# Shaping a minibinder for a tail fiber assembly protein

The target is a tail fiber assembly protein, or possibly one domain of it.

Target sequence: MSKFKVGDKVVRKSPDGSSSFKKHQGDFDYYTVTAMTSSGHWLQLDNFTIDGDYYPWCAPNFELYQEPDDELPPVPASVAYMNSERDRGNDQRLVLERCSWTDENLLYIGIVPKKNSTRAEHEIGINMSPDAALQLAHDLRRMAMDIKRKGKANA

The binding site consists mostly of loops, with contributions from helices and strands, and mixes aromatic, polar and charged side chains. A 69-residue minibinder meets it mainly through its first and third helices.

Starting binder sequence: MSEEAKKMIKALLDLAEQVLKSPGEEQRRILLQMRRKLNNSSSLSPEEKAIVEAMLDEVERLLAEKEKQ

A model of the two together, with the target as the first chain:
Amino acid sequence: MSKFKVGDKVVRKSPDGSSSFKKHQGDFDYYTVTAMTSSGHWLQLDNFTIDGDYYPWCAPNFELYQEPDDELPPVPASVAYMNSERDRGNDQRLVLERCSWTDENLLYIGIVPKKNSTRAEHEIGINMSPDAALQLAHDLRRMAMDIKRKGKANA
Amino acid sequence: MSEEAKKMIKALLDLAEQVLKSPGEEQRRILLQMRRKLNNSSSLSPEEKAIVEAMLDEVERLLAEKEKQ
């Protein structure tokens, strides 16, 4: 019985002492099984493709890749961030939470203009789809890194 | 692919099966013999050597894991 099937995401079992695999491993979180021998004991992966029916990777040396979210702590119901310039009277909060007033799977993002105000009266926010929120996370990371890089160049 | 490479690949497939069933000193000895054969070969192309070397290293890892058990 085959351990894997074509299309499976796999990782190298630890510890790995193979010098040949290290030469071909690249910077990947996982590898995709692209082909197998009929027994399933030998694999082609997307990290090392040679023309023809040659299968250099031994299946027992691998295990199924587990998506990172299966190993993360529980997602918090709500997160709040204080304004970085708080000491100058800028005490607004950025709030992130799952939208609780609709059946839709949306992320709420809101600004509370001052800490003493009620959220219902003074909060301004939007609801984002999960895909839009993922794009926002990507953009935030890139923009923050660019600011840090330019700050170091000007120091 | 050359006939020498095909023979070596088949031998490595067989050795891997032996390691899964009965790891031991004989399988280690065979692995060492095959590595010497690869190192001494003048007829394998660089691509063929890369394939056989990867398979040798894979069987070495498999055998080393079994020896820890």

All structures and outcomes here come from computation, and none was measured in an experiment. Each candidate carries binder mutations made on the baseline, meaning the best design so far, and is compared with it.

## R61S

In the binder's third helix, Arg61 forms a salt bridge with target Asp16, hydrogen-bonds to the backbone of target Lys13 and Pro15, and touches target Asn61. It also lies near the target's like-charged Arg12. Where does R61S stand relative to the baseline in predicted binding?

About level, so the baseline stays. Ser61 hydrogen-bonds to target Arg12 and the backbone of target Gly17. Relief from charge repulsion may offset the lost salt bridge.

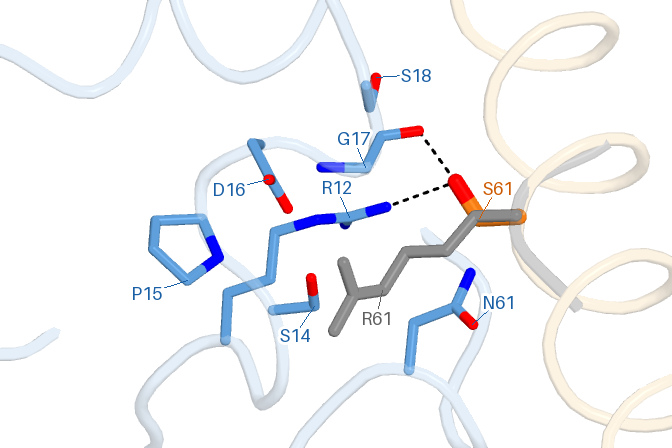
R61S is shown with the old side chain in gray, the new one in orange, and target residues including Arg12, Asp16 and Gly17 in blue. Here and below, any dashes link polar atoms that lie close in one sampled model; the discussion ignores those that don't recur across predictions.

## E58W

Binder Glu58, on the third helix, forms a salt bridge with target Arg12, hydrogen-bonds to target Asn61, and rests against target Trp42, Trp57 and Cys58. Which direction does predicted affinity move with E58W?

Sharply downward, and Glu58 stays. The binder can no longer be placed reliably on the target. A bulky, neutral indole probably cannot replace the carboxylate's polar interactions.

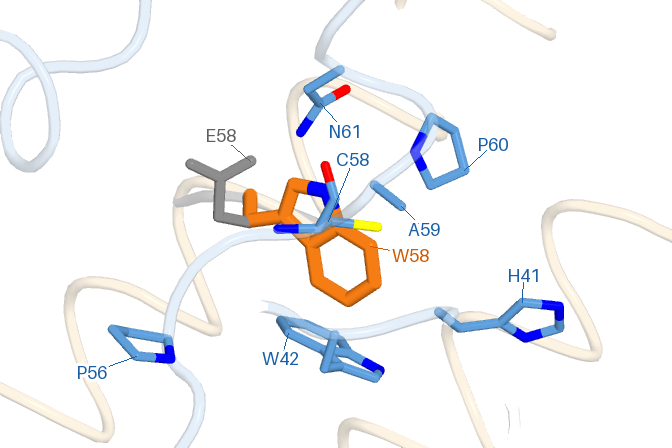
E58W is overlaid on the baseline's pose, near target Trp42, Cys58 and Asn61.

## L13Q

Leu13, on the binder's first helix, lies against target Trp42. Does L13Q represent an improvement in predicted binding?

Yes, a large one, and this candidate becomes the baseline. Gln13 still touches target Trp42, while binder Glu58 gains a hydrogen bond to the backbone of target Cys58. The polar side chain may let the helices settle more favorably, though the contacts hardly explain so large a gain.

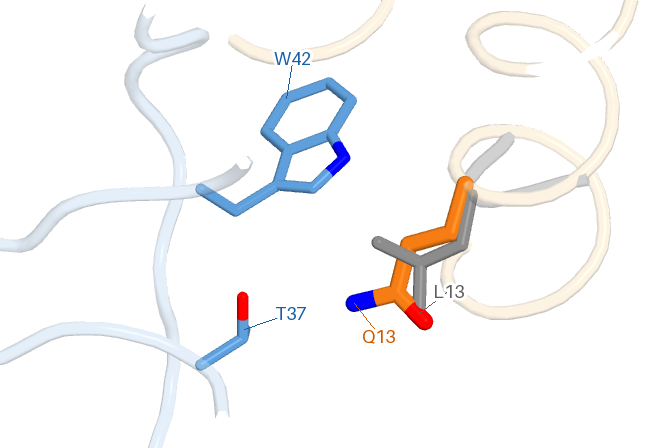
L13Q is shown beside target Thr37 and Trp42.

## E58F

Binder Glu58 now bonds to the target's Cys58 backbone as well as its Arg12 and Asn61. Is E58F predicted to be a better binder, a worse binder, or equivalent?

A much worse binder, so it is dropped. No dependable bound arrangement emerges. Phenylalanine is smaller than tryptophan but likewise has no charge to offer target Arg12, which may be the shared problem.

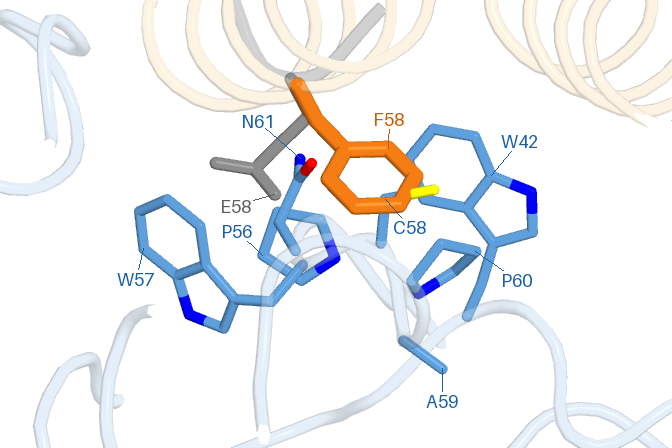
E58F is superimposed on the baseline's pose, among target Trp42, Trp57 and Asn61.

## D57Y

Binder Asp57, on the third helix, touches target Ser20 and hydrogen-bonds to its side chain and backbone. With D57Y, predicted binding falls short of the baseline: true or false?

True, by a wide margin, and Asp57 is retained. Tyr57 instead lies against target Gly17 and Ser18 and hydrogen-bonds to the backbone of target Asp16. These contacts apparently cannot replace the short carboxylate's hold on the serine.

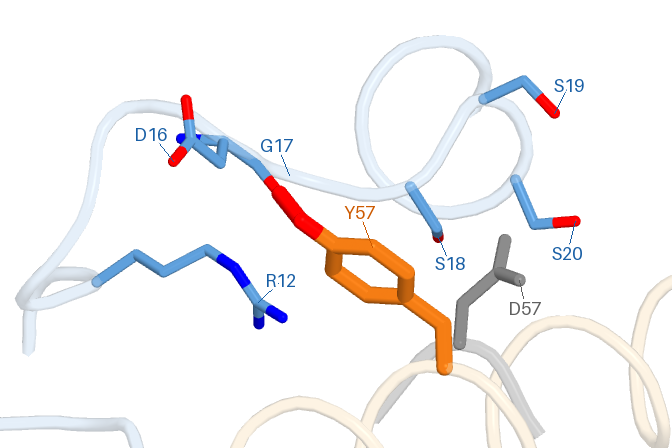
D57Y is shown with target Asp16, Gly17, Ser18 and Ser20.

## L62F

Leu62, late in the binder's third helix, sits against target Pro60. Does L62F make the modelled association less stable?

Yes, far less stable in the model, so Leu62 stays. Phe62 still meets target Pro60 and also reaches target Cys58. The contacts do not explain the drop, although a rigid ring may fit less comfortably than leucine.

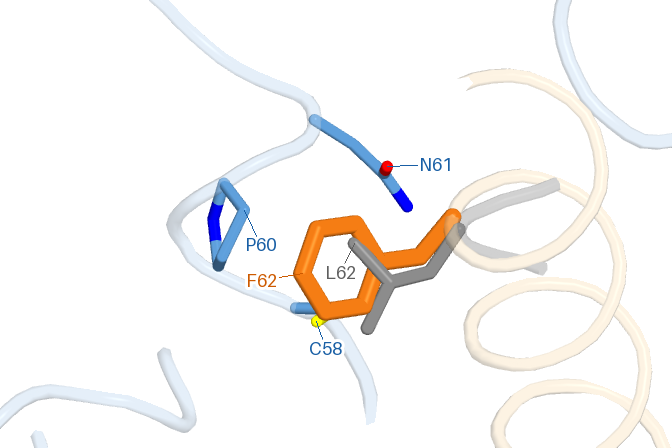
L62F appears beside target Cys58, Pro60 and Asn61.

## Q13V and D57N

Binder Gln13 touches target Trp42, and binder Asp57 hydrogen-bonds to target Ser20. Where does Q13V with D57N stand relative to the baseline in predicted binding?

Far behind, and neither mutation is kept. The modelled complex is too uncertain for contacts to be read. Losing either the glutamine's amide or the aspartate's charge could matter, but this candidate cannot separate them.

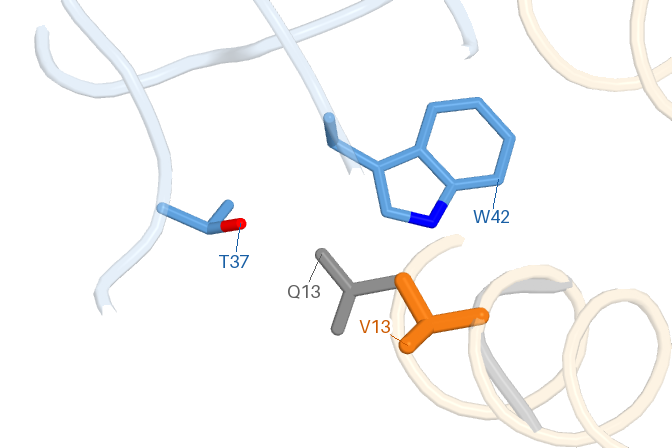
Q13V is overlaid on the baseline's pose, beside target Thr37 and Trp42.

## I51V and A54I

On the binder's third helix, Ile51 touches target Ile50 and Tyr54, while the binder's Ala54 touches target Trp57. Which direction does predicted affinity move with I51V and A54I together?

Upward, and both enter the baseline. Val51 keeps the same partners, while Ile54 reaches target Ser20, His24, Ile50, Pro56 and Trp57. Binder Ile9 and Glu47 also gain contact with target Tyr54. Fuller packing of a largely hydrophobic patch is a plausible reason, though neither mutation is tested alone.

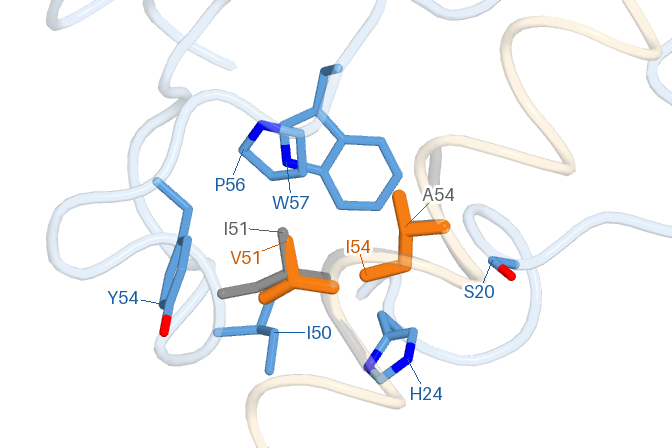
I51V and A54I are shown among target His24, Ile50, Tyr54, Pro56 and Trp57.

## E58H

Binder Glu58 still pairs with target Arg12 and hydrogen-bonds to target Cys58 and Asn61. Does E58H represent an improvement in predicted binding?

No, a large regression, and the baseline holds. The binder's position on the target becomes uncertain. Histidine can form hydrogen bonds, so polarity alone seems insufficient without glutamate's charge and shape.

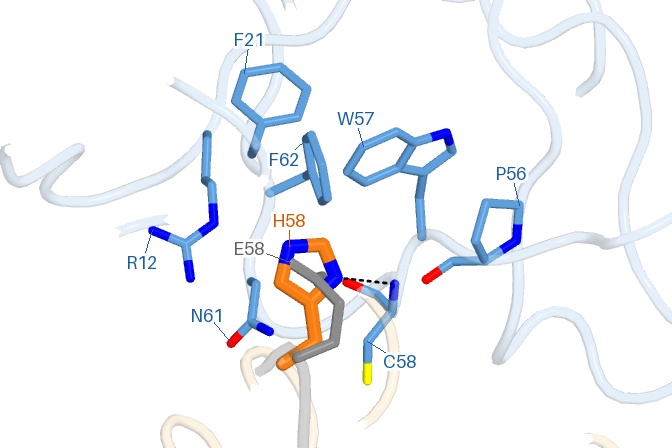
E58H is shown with target Arg12, Trp57, Cys58 and Asn61.

## M55I

Met55, on the binder's third helix, nestles against target Trp42 and Pro56. Is M55I predicted to be a better binder, a worse binder, or equivalent?

Roughly equivalent, so Met55 stays. Ile55 touches the same residues, although binder Glu47 loses target Tyr54 and binder Val51 loses target Ile50. A hydrophobic side chain of similar size seems to serve about as well.

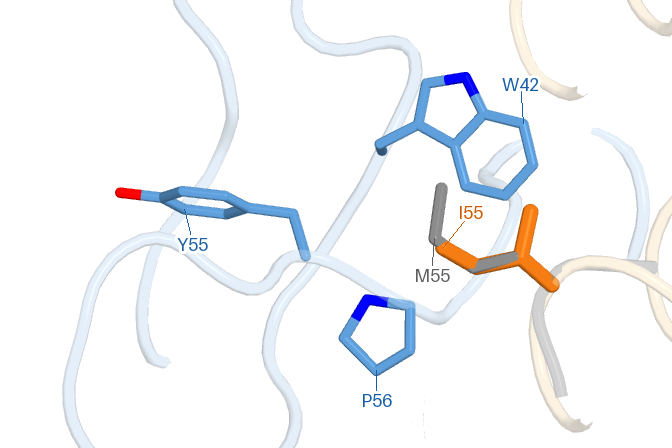
M55I appears beside target Trp42, Tyr55 and Pro56.

## I54R

Binder Ile54 contacts target Ser20, His24, Ile50, Pro56 and Trp57. With I54R, predicted binding falls short of the baseline: true or false?

True, it is expected to bind less well, and Ile54 remains. Arg54 hydrogen-bonds to target His24 and keeps the other partners except target Ile50. Binder Asp57 also stops packing against target Ser20. The new bond probably does not repay the cost of placing a charge in rather nonpolar surroundings.

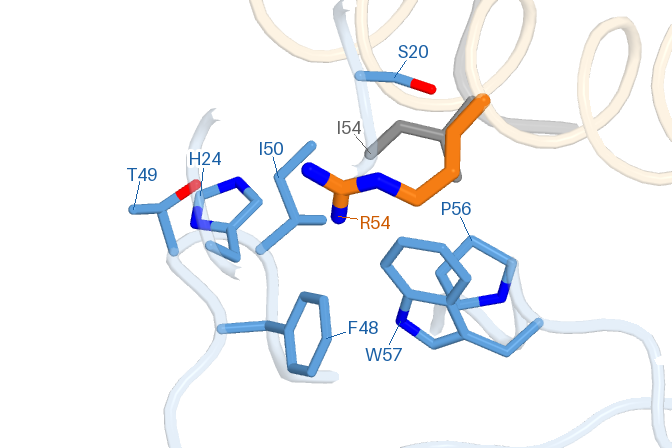
I54R is shown among target Ser20, His24, Ile50 and Trp57.

## I54L and M55F

Binder Ile54 occupies the patch around target His24, Ile50 and Trp57, while binder Met55 meets target Trp42 and Pro56. Do I54L and M55F make the modelled association less stable?

Yes, computed stability falls, and both are set aside. Leu54 trades target His24 for Phe48, and Phe55 adds target Tyr55. Meanwhile, binder Glu47 and Val51 lose target Tyr54, and binder Val59 loses target Trp42. The reshaped pair may disturb packing along the helix, but neither can be blamed individually.

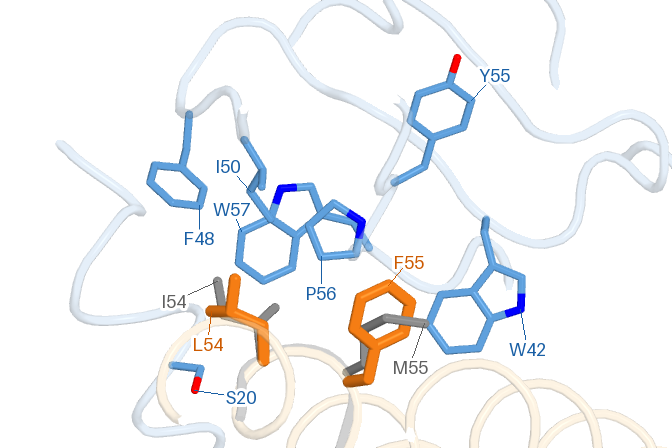
I54L and M55F are shown with target Trp42, Phe48, Tyr55 and Pro56.

## E47H and V59R

On the binder's third helix, Glu47 touches target Tyr54 and Val59 touches target Trp42. Where does E47H with V59R stand relative to the baseline in predicted binding?

Behind it, so neither is carried forward. His47 meets target Ile50, and Arg59 only grazes target His41. Binder Glu17 switches its hydrogen bond from target His41 to Ser39, and binder Val51 loses target Ile50 and Tyr54. Reduced hydrophobic packing may explain the decline, with each mutation's share unknown.

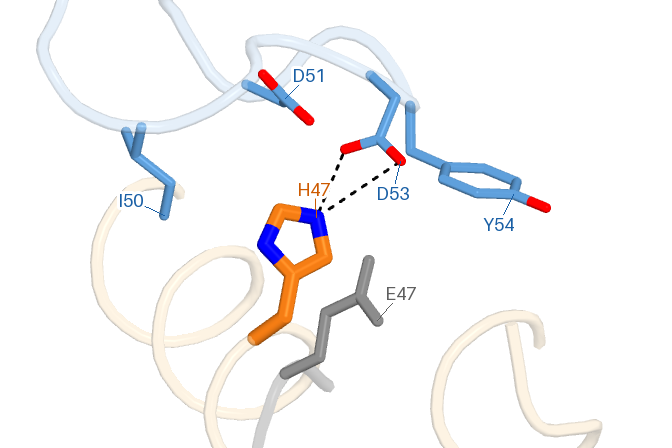
E47H appears near target Ile50, Asp51, Asp53 and Tyr54.

## R61I

Binder Arg61 retains its salt bridge to target Asp16 and its bonds to the target backbone, still close to the positive target Arg12. Which direction does predicted affinity move with R61I?

Upward, making this the new baseline. Ile61 lies against target Gly17, Ser18 and Asn61. Binder Glu47 shifts from target Tyr54 to Ile50, and binder Ile54 exchanges target Ser20 and Ile50 for Phe48. Serine also removes the charge repulsion yet only ties, so isoleucine's nonpolar packing probably supplies the advantage.

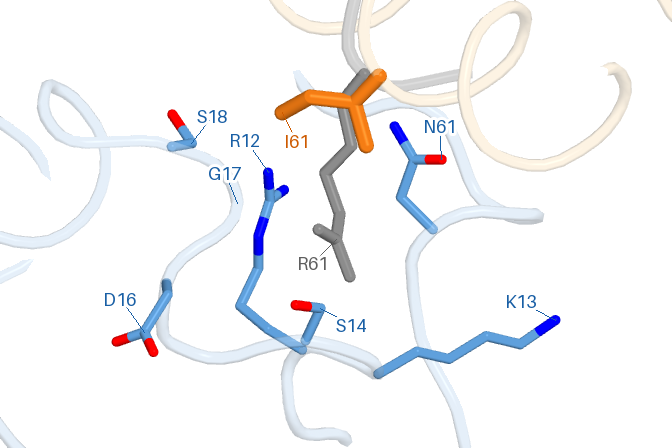
R61I is shown with target Arg12, Gly17, Ser18 and Asn61.

## Q13I and I61R

Binder Gln13 rests on target Trp42, and binder Ile61 on target Gly17, Ser18 and Asn61. Does Q13I with I61R represent an improvement in predicted binding?

No, a regression, and the baseline is unchanged. Ile13 still touches target Trp42, while Arg61 regains its salt bridge to target Asp16 and its closeness to target Arg12. The result agrees with the earlier single mutations at these positions, although the cost cannot be divided between them.

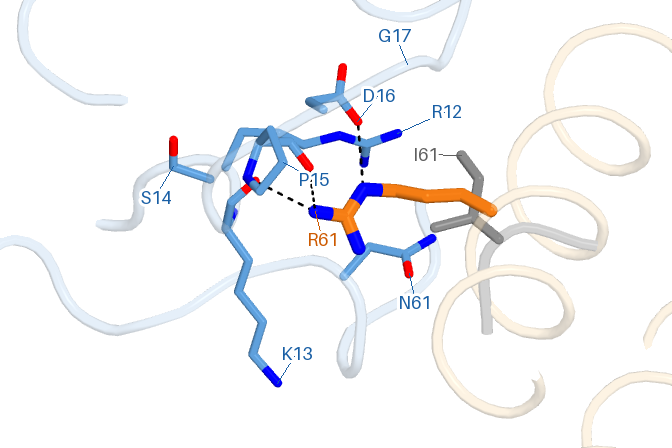
I61R is shown beside target Arg12, Lys13, Pro15 and Asp16.

## E58M

Binder Glu58 lies against target Trp42 and Trp57 while bonding to target Arg12, Cys58 and Asn61. Is E58M predicted to be a better binder, a worse binder, or equivalent?

A much worse binder, so Glu58 remains. The model finds no trustworthy placement. Methionine is flexible and close to glutamate in size, which suggests that the missing carboxylate, more than bulk, underlies the losses at this position.

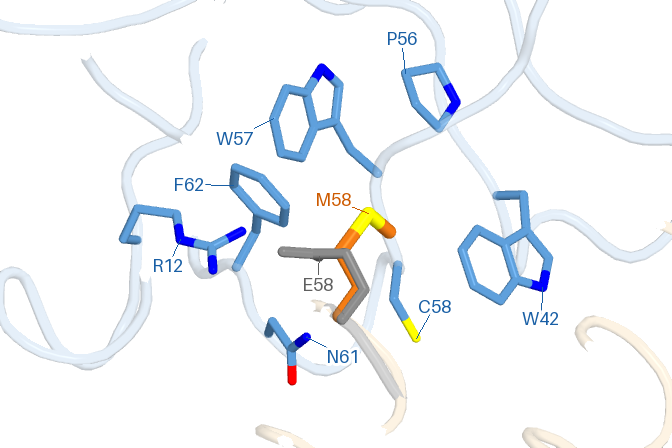
E58M is superimposed on the baseline's pose, near target Arg12, Trp42, Trp57 and Asn61.

## M1Y

Met1, in the loop at the binder's N terminus, touches target Tyr54. With M1Y, predicted binding falls short of the baseline: true or false?

True, and by a long way, so Met1 is kept. Tyr1 still touches target Tyr54. Binder Val51 loses target Ile50, while binder Ile54 and Asp57 regain target Ser20. These modest shifts do not account for so large a drop.

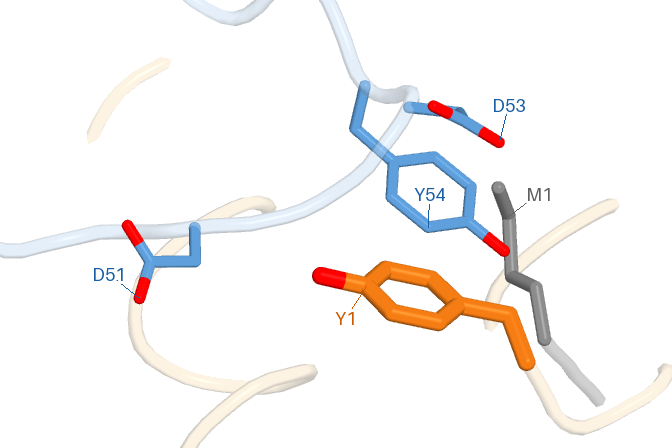
M1Y appears beside target Asp51, Asp53 and Tyr54.

## The resulting design and the target's preferences

The best design overall carries L13Q, I51V, A54I and R61I. It is predicted to bind far better than the start, and its interface is modelled with confidence.

Final binder sequence: MSEEAKKMIKALQDLAEQVLKSPGEEQRRILLQMRRKLNNSSSLSPEEKAVVEIMLDEVEILLAEKEKQ

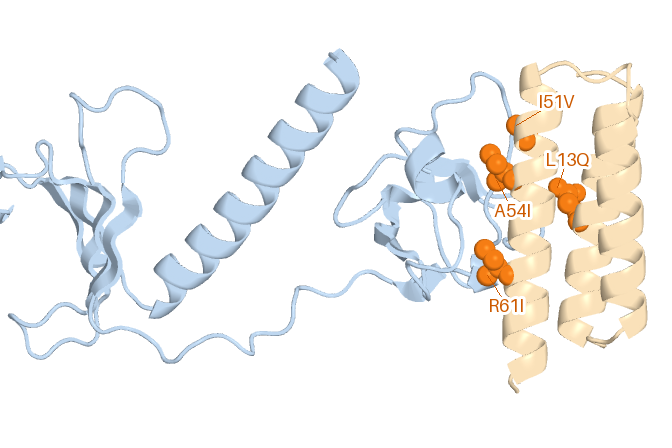
The final complex shows the target in pale blue and the binder in pale orange, with side chains that differ from the start as orange spheres.

The predictions favor an interface centered on binder Glu58, whose carboxylate pairs with target Arg12 amid hydrogen bonds to target Cys58 and Asn61. They also favor aspartate at binder position 57, although its contacts with target Ser20 are absent from the final model. On the first helix, glutamine is preferred to leucine at position 13, beside target Trp42.

Around that polar center, the predictions favor aliphatic binder side chains: Val51 against target Ile50 and Tyr54, Ile54 against target Pro56 and Trp57, methionine or isoleucine at 55 and valine at 59 against target Trp42, Ile61 against target Gly17 and Ser18, and Leu62 against target Pro60. The evidence for both valines comes only from paired mutations.

The predictions argue against replacing binder Glu58, placing arginine at binder position 54 or 61, and introducing the aromatic side chains tried at binder positions 1, 57 and 62, even where a ring reaches more of the target.